Nanobody mutations against a DUF2384 domain-containing protein

The target was a DUF2384 domain-containing protein from Oxalobacteraceae.

Target sequence: MGAADKSVAERRRTARQGGDGECASFVRLFQAGPQYRIELIREGVAAREVAELSALLAVSKESLMDALGIPRATLNRKVRENRPLPPDESERVLGVKALIGQVQTMVEQSGNAEGFDTLAWLSRWLNTSVPALGGKTPASYLDTVEGQKYIANLLDMTQSGAYA

Starting nanobody, numbered sequentially along the chain: QVQLQESGGGLVQAGGSLRLSCAASGITVSDSVLAWYRQTPGKQRERIAIIISEDRIAYVDSVKGRFTISRDDAKNTMYLQMNSLIPEDTAVYYCNLIDTASFPFEAFWGRGTQVTVSS

Folding the sequences together gives this model.
């Protein structure tokens, strides 16, 4: 592991090795049935996972928290107390992880996954103005489960070519 | 129809500099995630530099401070400026481009350019 950038180096290790292993857990989450996701929501996502996810997506923790509608003071206290997020916040964090899994699955189905960095692609796409969204960004929809479902459906329609 | 053409590789003495170019056609550099990879014999390709967006650029530790990834949108070209080269930088360098507007989801590669750093 590197020096001051050890967590970055660990994240970058996946990229150096082609990235396949790091997205496997997100793919499993995305492909799992709803019972598995419900169990994870009820168990609660560890508050520290928000910072870990922001690092994977190469955005600030604050930007991800704003996108998910998670108050900064609430998160800092829960990390300090080693507590999970409440179910609603946990569901929204898991939803973003599922979007990563969705994109990785789509790339693997395309048959051209070599050199495709799902985390980098999604990070960029989430902050891109999209005409299908009236020029809004997909990130602006992440603060509700309904918004996340809308974004997930947009990704499906995009791959299928059934872009209406 | 997407084509990536690398240039600027070659032989250089340790301590020297090279600038690699990757000219793109059929795809727009400004709409894409851009990266440079390198590969030494017997090892897997390693991503060494990436532009996710204008303000989100990252490097692996071994090249940080010596290499600079950049792009010129008017020329539809990306670059890798390589300074203070050492023999360990000897590798085939590949440009990689991922369009955020393409369907289906695909990554594109250049053919590679050899960089050899002599001691």
């Amino acid at each position: 592991m590197g020096a001051a950038d050890k967590s970055v180096a660990e994240r970058r290790r996946t990229a150096r090795q082609g990235g396949d292993g790091e997205c496997a857990s997100f793919v499993r989450l995305f492909q799992a049935g709803p019972q598995y996701r419900i169990e994870l929501i009820r168990e609660g996502v560890a508050a520290r996972e928000v910072a870990e996810l922001s690092a994977l997506l190469a955005v600030s923790k604050e930007s991800l928290m704003d996108a998910l509608g998670i108050p900064r003071a609430t998160l800092n206290r829960k990390v300090r107390e080693n507590r999970p997020l409440p179910p609603d916040e946990s569901e929204r964090v898991l939803g973003v992880k599922a979007l990563i899994g969705q994109v990785q699955t789509m790339v693997e189905q395309s048959g051209n996954a070599e050199g495709f960095d799902t985390l980098a692609w999604l990070s960029r796409w989430l902050n891109t103005s999209v005409p299908a969204l009236g020029g809004k960004t997909p990130a602006s929809y992440l603060d509700t489960v309904e918004g996340q479902k809308y974004i997930a459906n947009l990704l499906d329609m995009t791959q299928s070519g059934a872009y209406a | 129809q997407v084509q990536l053409q690398e240039s600027g590789g070659g032989l250089v003495q340790a301590g020297g500099s090279l600038r690699l170019s990757c000219a793109a056609s059929g795809i727009t550099v400004s709409d894409s995630v851009l990266a440079w990879y390198r590969q030494t014999p017997g090892k897997q390709r390693e991503r060494i530099a990436i532009i996710i967006s204008e303000d989100r650029i990252a490097y692996v530790d071994s090249v940080k401070g010596r290499f600079t990834i950049s792009r010129d949108d008017a020329k539809n070209t990306m670059y890798l400026q390589m300074n203070s080269l050492i023999p360990e930088d000897t590798a085939v360098y590949y440009c990689n481009l991922i369009d955020t507007a393409s369907f289906p989801f695909e990554a594109f590669w250049g053919r590679g350019t050899q960089v050899t750093v002599s001691s």

All structures and binding changes here were predicted by computation, and none was checked by measurement.

Trial 1 changed the nanobody's serine 32 to asparagine in CDR1 and arginine 56 to glutamine in CDR2. Predicted binding was weaker, and the starting design remained the baseline. Gln56 still hydrogen-bonded to target Ser123, but Asn32 lost the backbone hydrogen bond to target Arg124. Backbone bonds from nanobody Ser30 and Asp99 also disappeared, while Asp31 gained one, suggesting a disturbed CDR1.

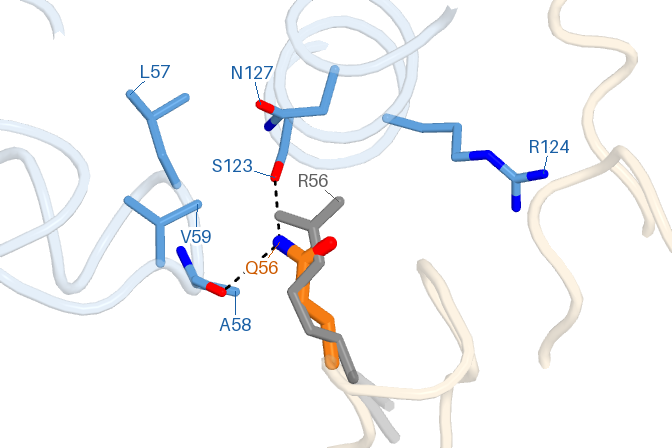
Arginine 56 to glutamine near target Ala58 and Ser123, with the old side chain gray, the new one orange and target residues blue. The close-ups each come from a single predicted structure, whose polar contacts are dashed; the text counts only contacts that most of the models share.

Trial 2 changed framework-adjacent isoleucine 50 to valine in CDR2 and asparagine 96 to arginine in CDR3. Computed binding went down sharply, with no reliable pose. Ile50 had only grazed target Asp117 and Ala120, whereas Asn96 had hydrogen-bonded to the backbone of target Gly115. A long arginine may not fit against that loop.

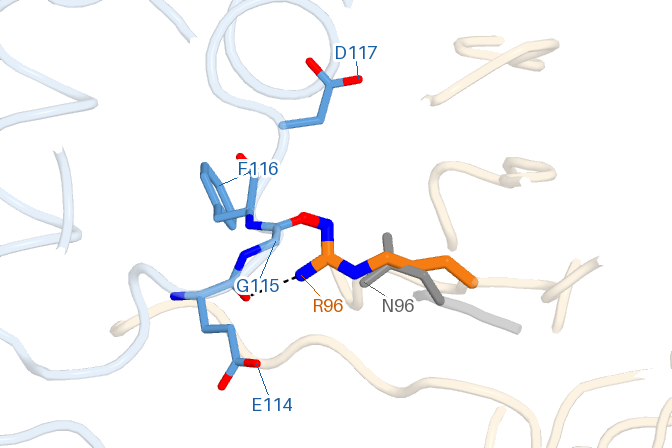
Asparagine 96 to arginine beside target residues Glu114 to Asp117.

Trial 3 paired serine 32 to glutamate with phenylalanine 103 to tyrosine in CDR3. The pair was predicted to weaken binding. Phe103 had made no stable contact, while Tyr103 lay against target Thr158, Gln159 and Ser160 and hydrogen-bonded to the Gln159 backbone. However, Glu32 lost the bond to target Arg124 despite its complementary charge, as Asn32 had. Serine's small size may matter there.

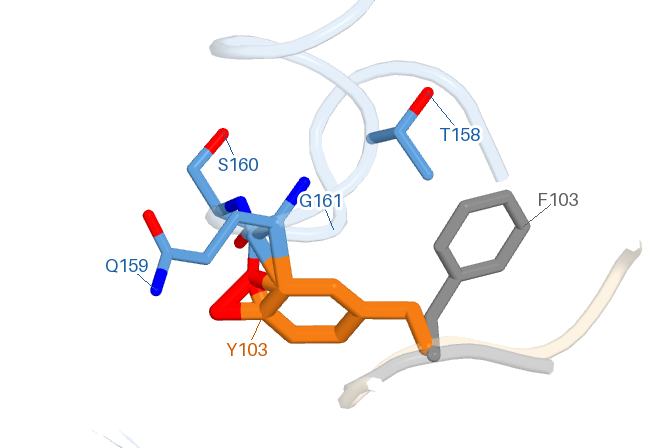
Phenylalanine 103 to tyrosine near target Thr158, Gln159 and Ser160.

In trial 4, valine 33 to histidine in CDR1 came with phenylalanine 103 to leucine. Predicted binding was much weaker, and the complex could not be modelled with confidence. Val33 had rested against Ala120 and Arg124 on a target helix, where a larger, polar ring plausibly lacked room.

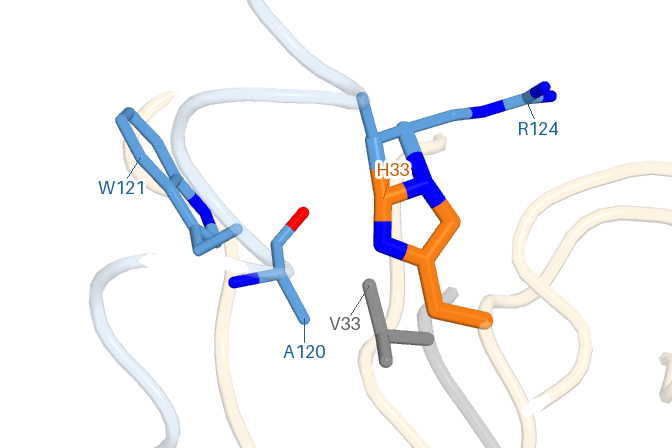
Valine 33 to histidine facing target Ala120, Trp121 and Arg124.

Trial 5 combined valine 33 to glutamate with asparagine 96 to threonine. These mutations were expected to reduce affinity greatly and left no dependable pose. Glutamate put a charge where valine had met target Ala120, and threonine may not reach target Gly115 as asparagine had. Either could have been responsible.

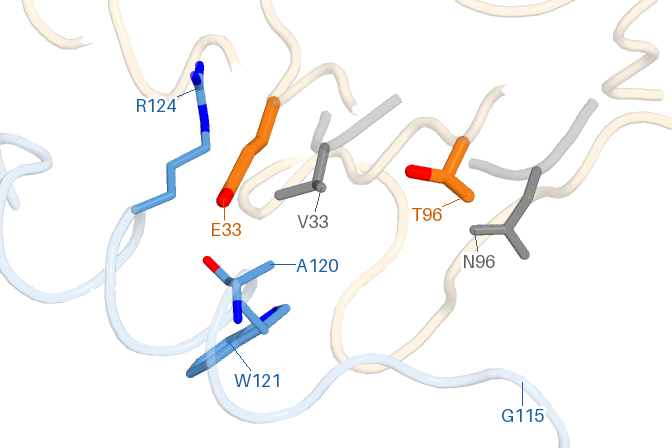
Valine 33 to glutamate and asparagine 96 to threonine, with target Gly115, Ala120 and Arg124.

Trial 6 changed serine 102 to threonine and proline 104 to lysine, both in CDR3. Predicted binding was stronger, and this design became the baseline. Neither old residue had a stable contact, and the new ones only brushed target Trp121 and Ser110, respectively. Their neighbor Phe103, however, now settled against target Trp121 and Trp125. Removing the rigid proline may have let the loop bring these aromatic rings together, though neither mutation was tested alone.

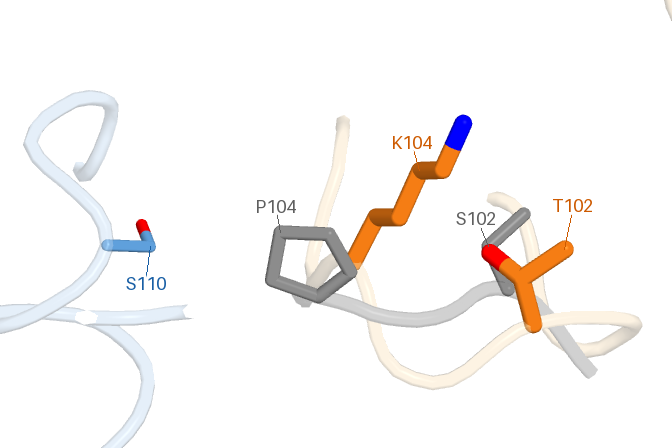
Proline 104 to lysine and serine 102 to threonine, with target Ser110.

Trial 7 made serine 30 to threonine in CDR1 and alanine 107 to phenylalanine in CDR3. Computed binding was about the same, so the baseline stayed. Thr30 kept the backbone bond to target Arg124. Phe107 covered target Gly115 as well as Phe116, but the pose shifted and nanobody Ile98 left target Trp121, perhaps offsetting the added surface.

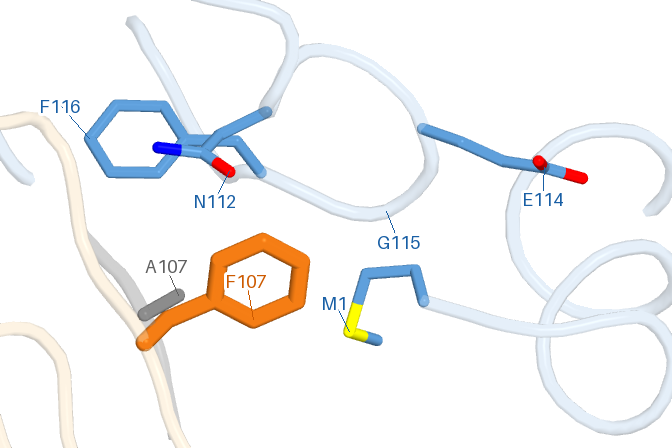
Alanine 107 to phenylalanine beside target Gly115 and Phe116.

Trial 8 changed isoleucine 52 to aspartate in CDR2 and aspartate 99 to serine in CDR3. Computed binding fell steeply. Ile52 had lain against target Ser123 and Arg124, bonding to the latter through its backbone. Asp52 kept only the packing on Arg124, and Ser99 lost a backbone bond to target Trp121. The nanobody shifted, its Ser30 and Ser32 released Arg124, and new framework hydrogen bonds apparently could not compensate.

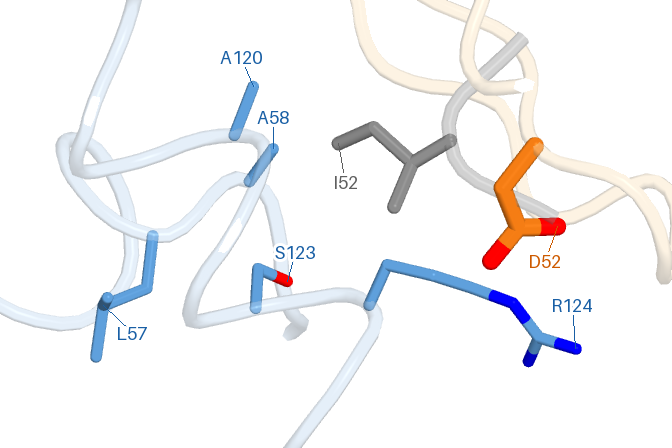
Isoleucine 52 to aspartate near target Ala120, Ser123 and Arg124.

Trial 9 brought together aspartate 31 to glutamate in CDR1 and isoleucine 52 to leucine. Predicted binding hardly changed, and neither was kept. Position 31 stayed at the fringe of target Arg124. Leu52 preserved the backbone bond to Arg124 and packed against target Ala58, Ala120 and Ser123, suggesting that a similar hydrophobic side chain could serve here.

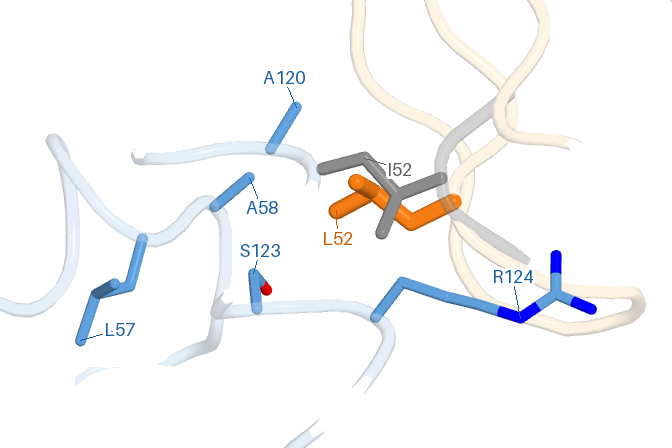
Isoleucine 52 to leucine with target Ala58, Ala120, Ser123 and Arg124.

Trial 10 repeated isoleucine 52 to leucine, now with lysine 104 to isoleucine. This was predicted to weaken binding. Leu52 again held its bond to target Arg124, while Ile104 lost lysine's light touch on target Ser110. Since leucine had just been tolerated, position 104 was the likelier cause, although so small a contact change explains little.

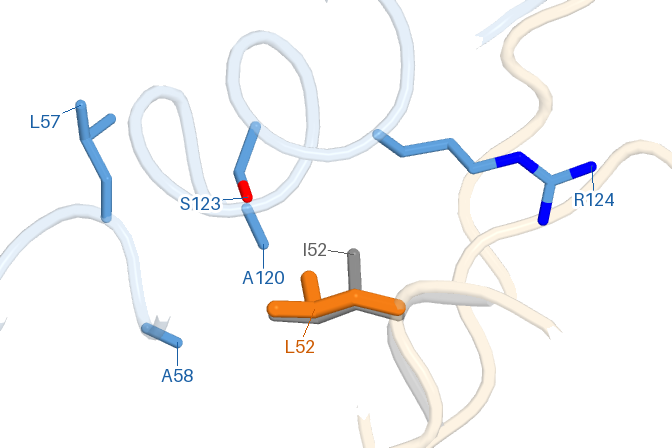
Isoleucine 52 to leucine beside target residues Leu57, Ala58, Ser123 and Arg124.

Trial 11 changed serine 30 to glutamine and valine 33 to tyrosine. Affinity was expected to drop greatly, and the binding pose was uncertain. Ser30 had bonded to target Arg124 through its backbone, which glutamine could in principle also do. Tyrosine, like histidine and glutamate, was probably too large for valine's place against target Ala120.

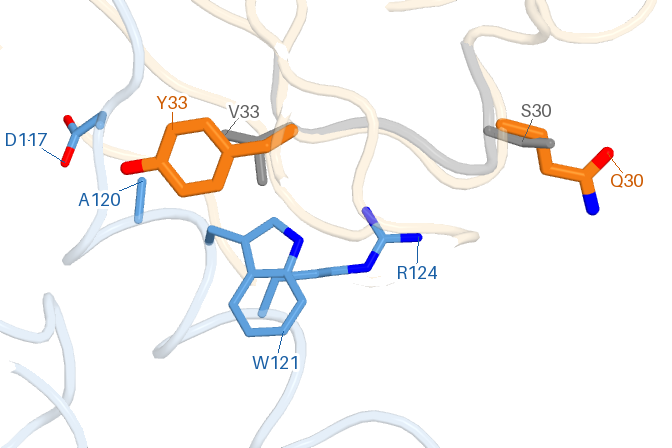
Valine 33 to tyrosine and serine 30 to glutamine, laid onto the earlier design's pose, with target Ala120 and Arg124.

In trial 12, isoleucine 52 to serine accompanied phenylalanine 103 to threonine. Predicted binding was far weaker, without a trustworthy pose. Ile52 had covered target Ser123 and Arg124, and Phe103 had met target Trp121, Trp125, Leu155 and Thr158. Small hydroxyl-bearing side chains presumably supplied too little nonpolar surface at one or both sites.

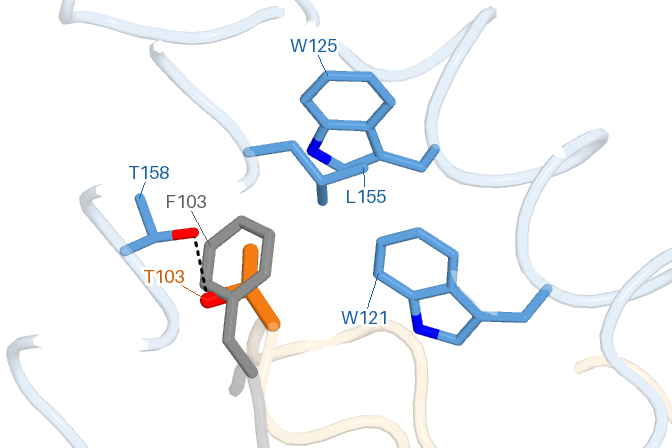
Phenylalanine 103 to threonine among target Trp121, Trp125, Leu155 and Thr158.

Trial 13 paired aspartate 31 to asparagine with phenylalanine 105 to aspartate in CDR3. Computed binding went far down, and no credible pose emerged. Asp31 had been peripheral, but Phe105 had sat among target Val103, Met106, Val107, Phe116 and Trp121. The cost of burying a carboxylate in that hydrophobic pocket was the likely cause.

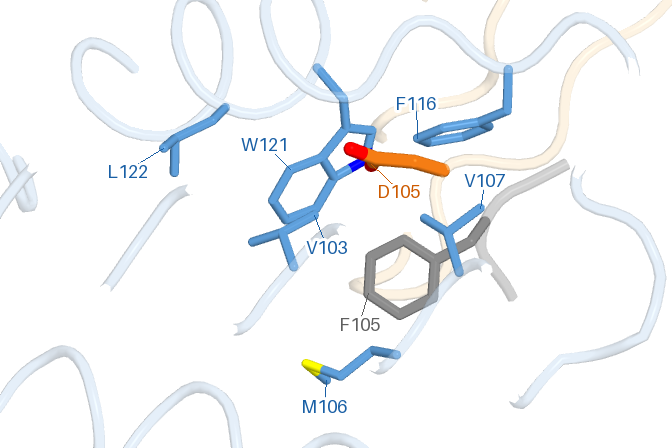
Phenylalanine 105 to aspartate, laid onto the earlier design's pose, with target Met106, Val107, Phe116 and Trp121.

Trial 14 changed arginine 56 to tyrosine and phenylalanine 103 to valine. Predicted binding stayed roughly level, leaving the baseline in place. Tyr56 gave up arginine's hydrogen bonding to target Ser123 and leaned on target Ala58, while Val103 still reached target Trp121 and Thr158. In a shifted pose, nanobody Asn96 regained its bond to target Gly115, which may have balanced the losses.

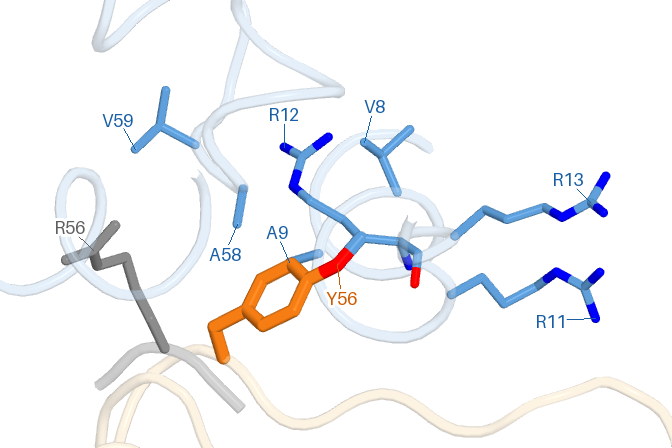
Arginine 56 to tyrosine near target Arg12, Ala58 and Val59.

Trial 15 combined arginine 56 to glutamine with threonine 100 to alanine in CDR3. The pair was expected to enhance affinity and became the new baseline. Gln56 kept a hydrogen bond to target Ser123 but left target Val59 and Asn127. Ala100 still touched target Arg124, though no longer Trp121, and nanobody Ile52 gained contact with target Ala120. The contacts did not clearly explain the gain. Less crowding or less positive charge near Arg124 might have helped, and Gln56's reappearance here pointed toward Asn32 as the problem in trial 1.

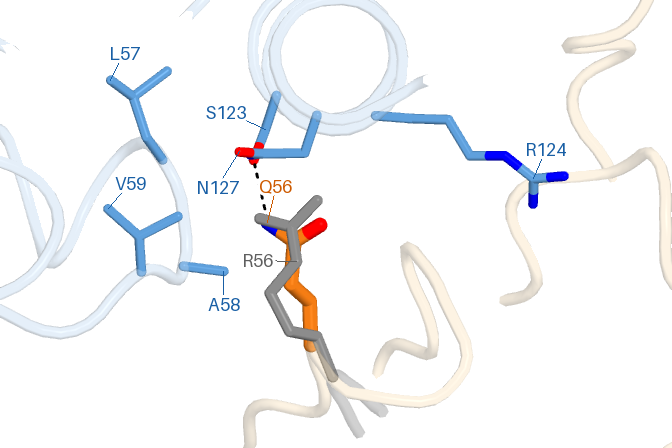
Arginine 56 to glutamine with target Val59, Ser123, Arg124 and Asn127.

Trial 16 made isoleucine 52 to glycine and phenylalanine 105 to arginine. Together they were predicted to weaken binding severely, and the pose could not be established. Glycine removed the side chain that had covered target Ala120, Ser123 and Arg124. Arginine placed a charge at the pocket lined by target Val107, Phe116 and Trp121, which probably suited it no better than aspartate.

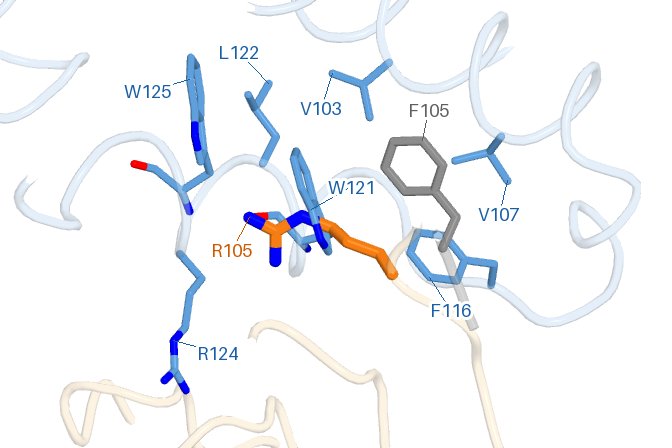
Phenylalanine 105 to arginine, laid onto the earlier design's pose, with target Val107, Phe116 and Trp121.

Trial 17 changed phenylalanine 103 to proline and alanine 107 to glycine. Computed binding went down. Pro103 retained target Trp121 and Thr158 but lost Trp125, and Gly107 scarcely reached target Phe116. Valine at 103 had also missed Trp125 without an overall penalty, so proline's backbone constraint or the missing methyl at 107 may have mattered more.

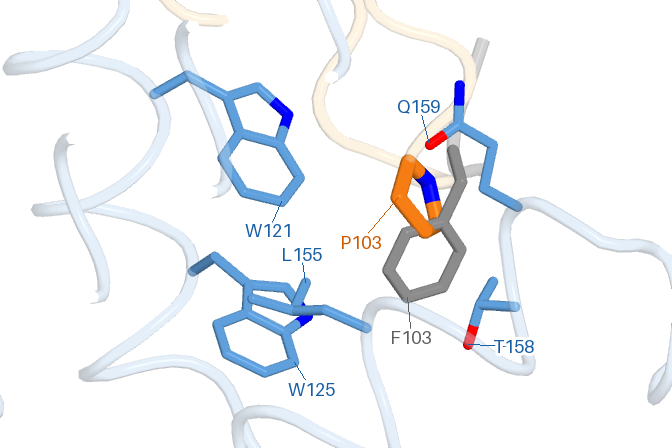
Phenylalanine 103 to proline near target Trp121, Trp125 and Thr158.

Trial 18 paired aspartate 31 to glutamate with phenylalanine 105 to leucine. Predicted binding was essentially unchanged, and the baseline stood. Glu31 remained peripheral, and Leu105 contacted the same target residues as phenylalanine: Met106, Val107, Phe116, Trp121 and Gln159. The pocket seemed to need hydrophobic bulk more than an aromatic ring.

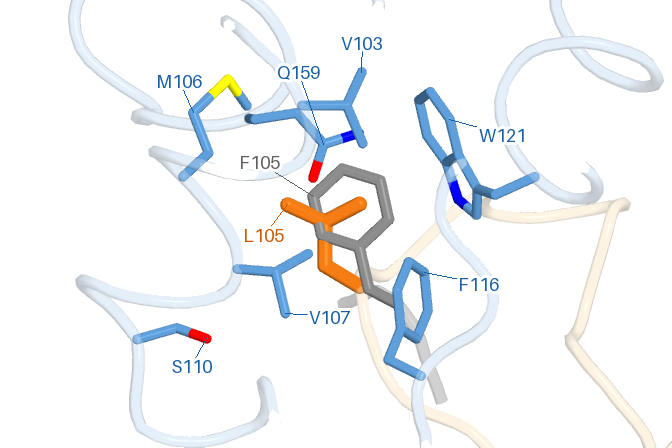
Phenylalanine 105 to leucine among target Met106, Val107, Phe116 and Trp121.

The best design was that of trial 15, carrying arginine 56 to glutamine, threonine 100 to alanine, serine 102 to threonine and proline 104 to lysine. Its predicted binding was much stronger than the starting nanobody's, and its interface was modelled with confidence.

Final nanobody: QVQLQESGGGLVQAGGSLRLSCAASGITVSDSVLAWYRQTPGKQRERIAIIISEDQIAYVDSVKGRFTISRDDAKNTMYLQMNSLIPEDTAVYYCNLIDAATFKFEAFWGRGTQVTVSS

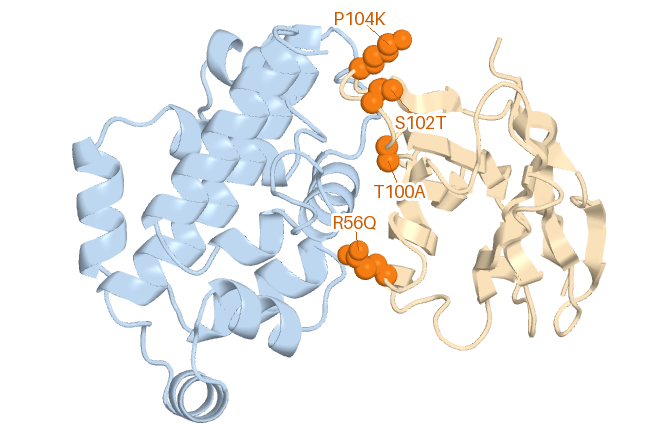
The whole final complex, with the target pale blue, the nanobody pale orange and side chains that differ from the start as orange spheres.

For this target, the predictions favor a close fit around the helix carrying Ala120, Trp121 and Arg124. Nanobody positions 30, 32 and 52 bond to target Arg124 through their backbones, with serine or threonine accepted at 30, serine preferred at 32, and isoleucine or leucine at 52. Compact nanobody residues, Val33 and Ala100, sit against the same helix, and Gln56 bonds to target Ser123.

In CDR3, the predictions favor phenylalanine or leucine at 105 in the target's hydrophobic pocket, and a nonpolar residue at 103 against target Trp121, with phenylalanine also reaching Trp125. Nanobody Lys104, whose backbone bonds to target Asn112, appears preferable to proline or isoleucine. Nanobody Ile98 and Ala107 cover target Phe116, and framework Arg47 forms a salt bridge with target Asp117.

Because mutations came in pairs, individual blame is inferred. The predictions argue against charge at nanobody position 105, larger residues at 32 or 33, small or polar residues at 52, and replacing Asn96. Acidic side chains at 32, 33 or 52 gave no predicted benefit, even beside the target's positively charged Arg124.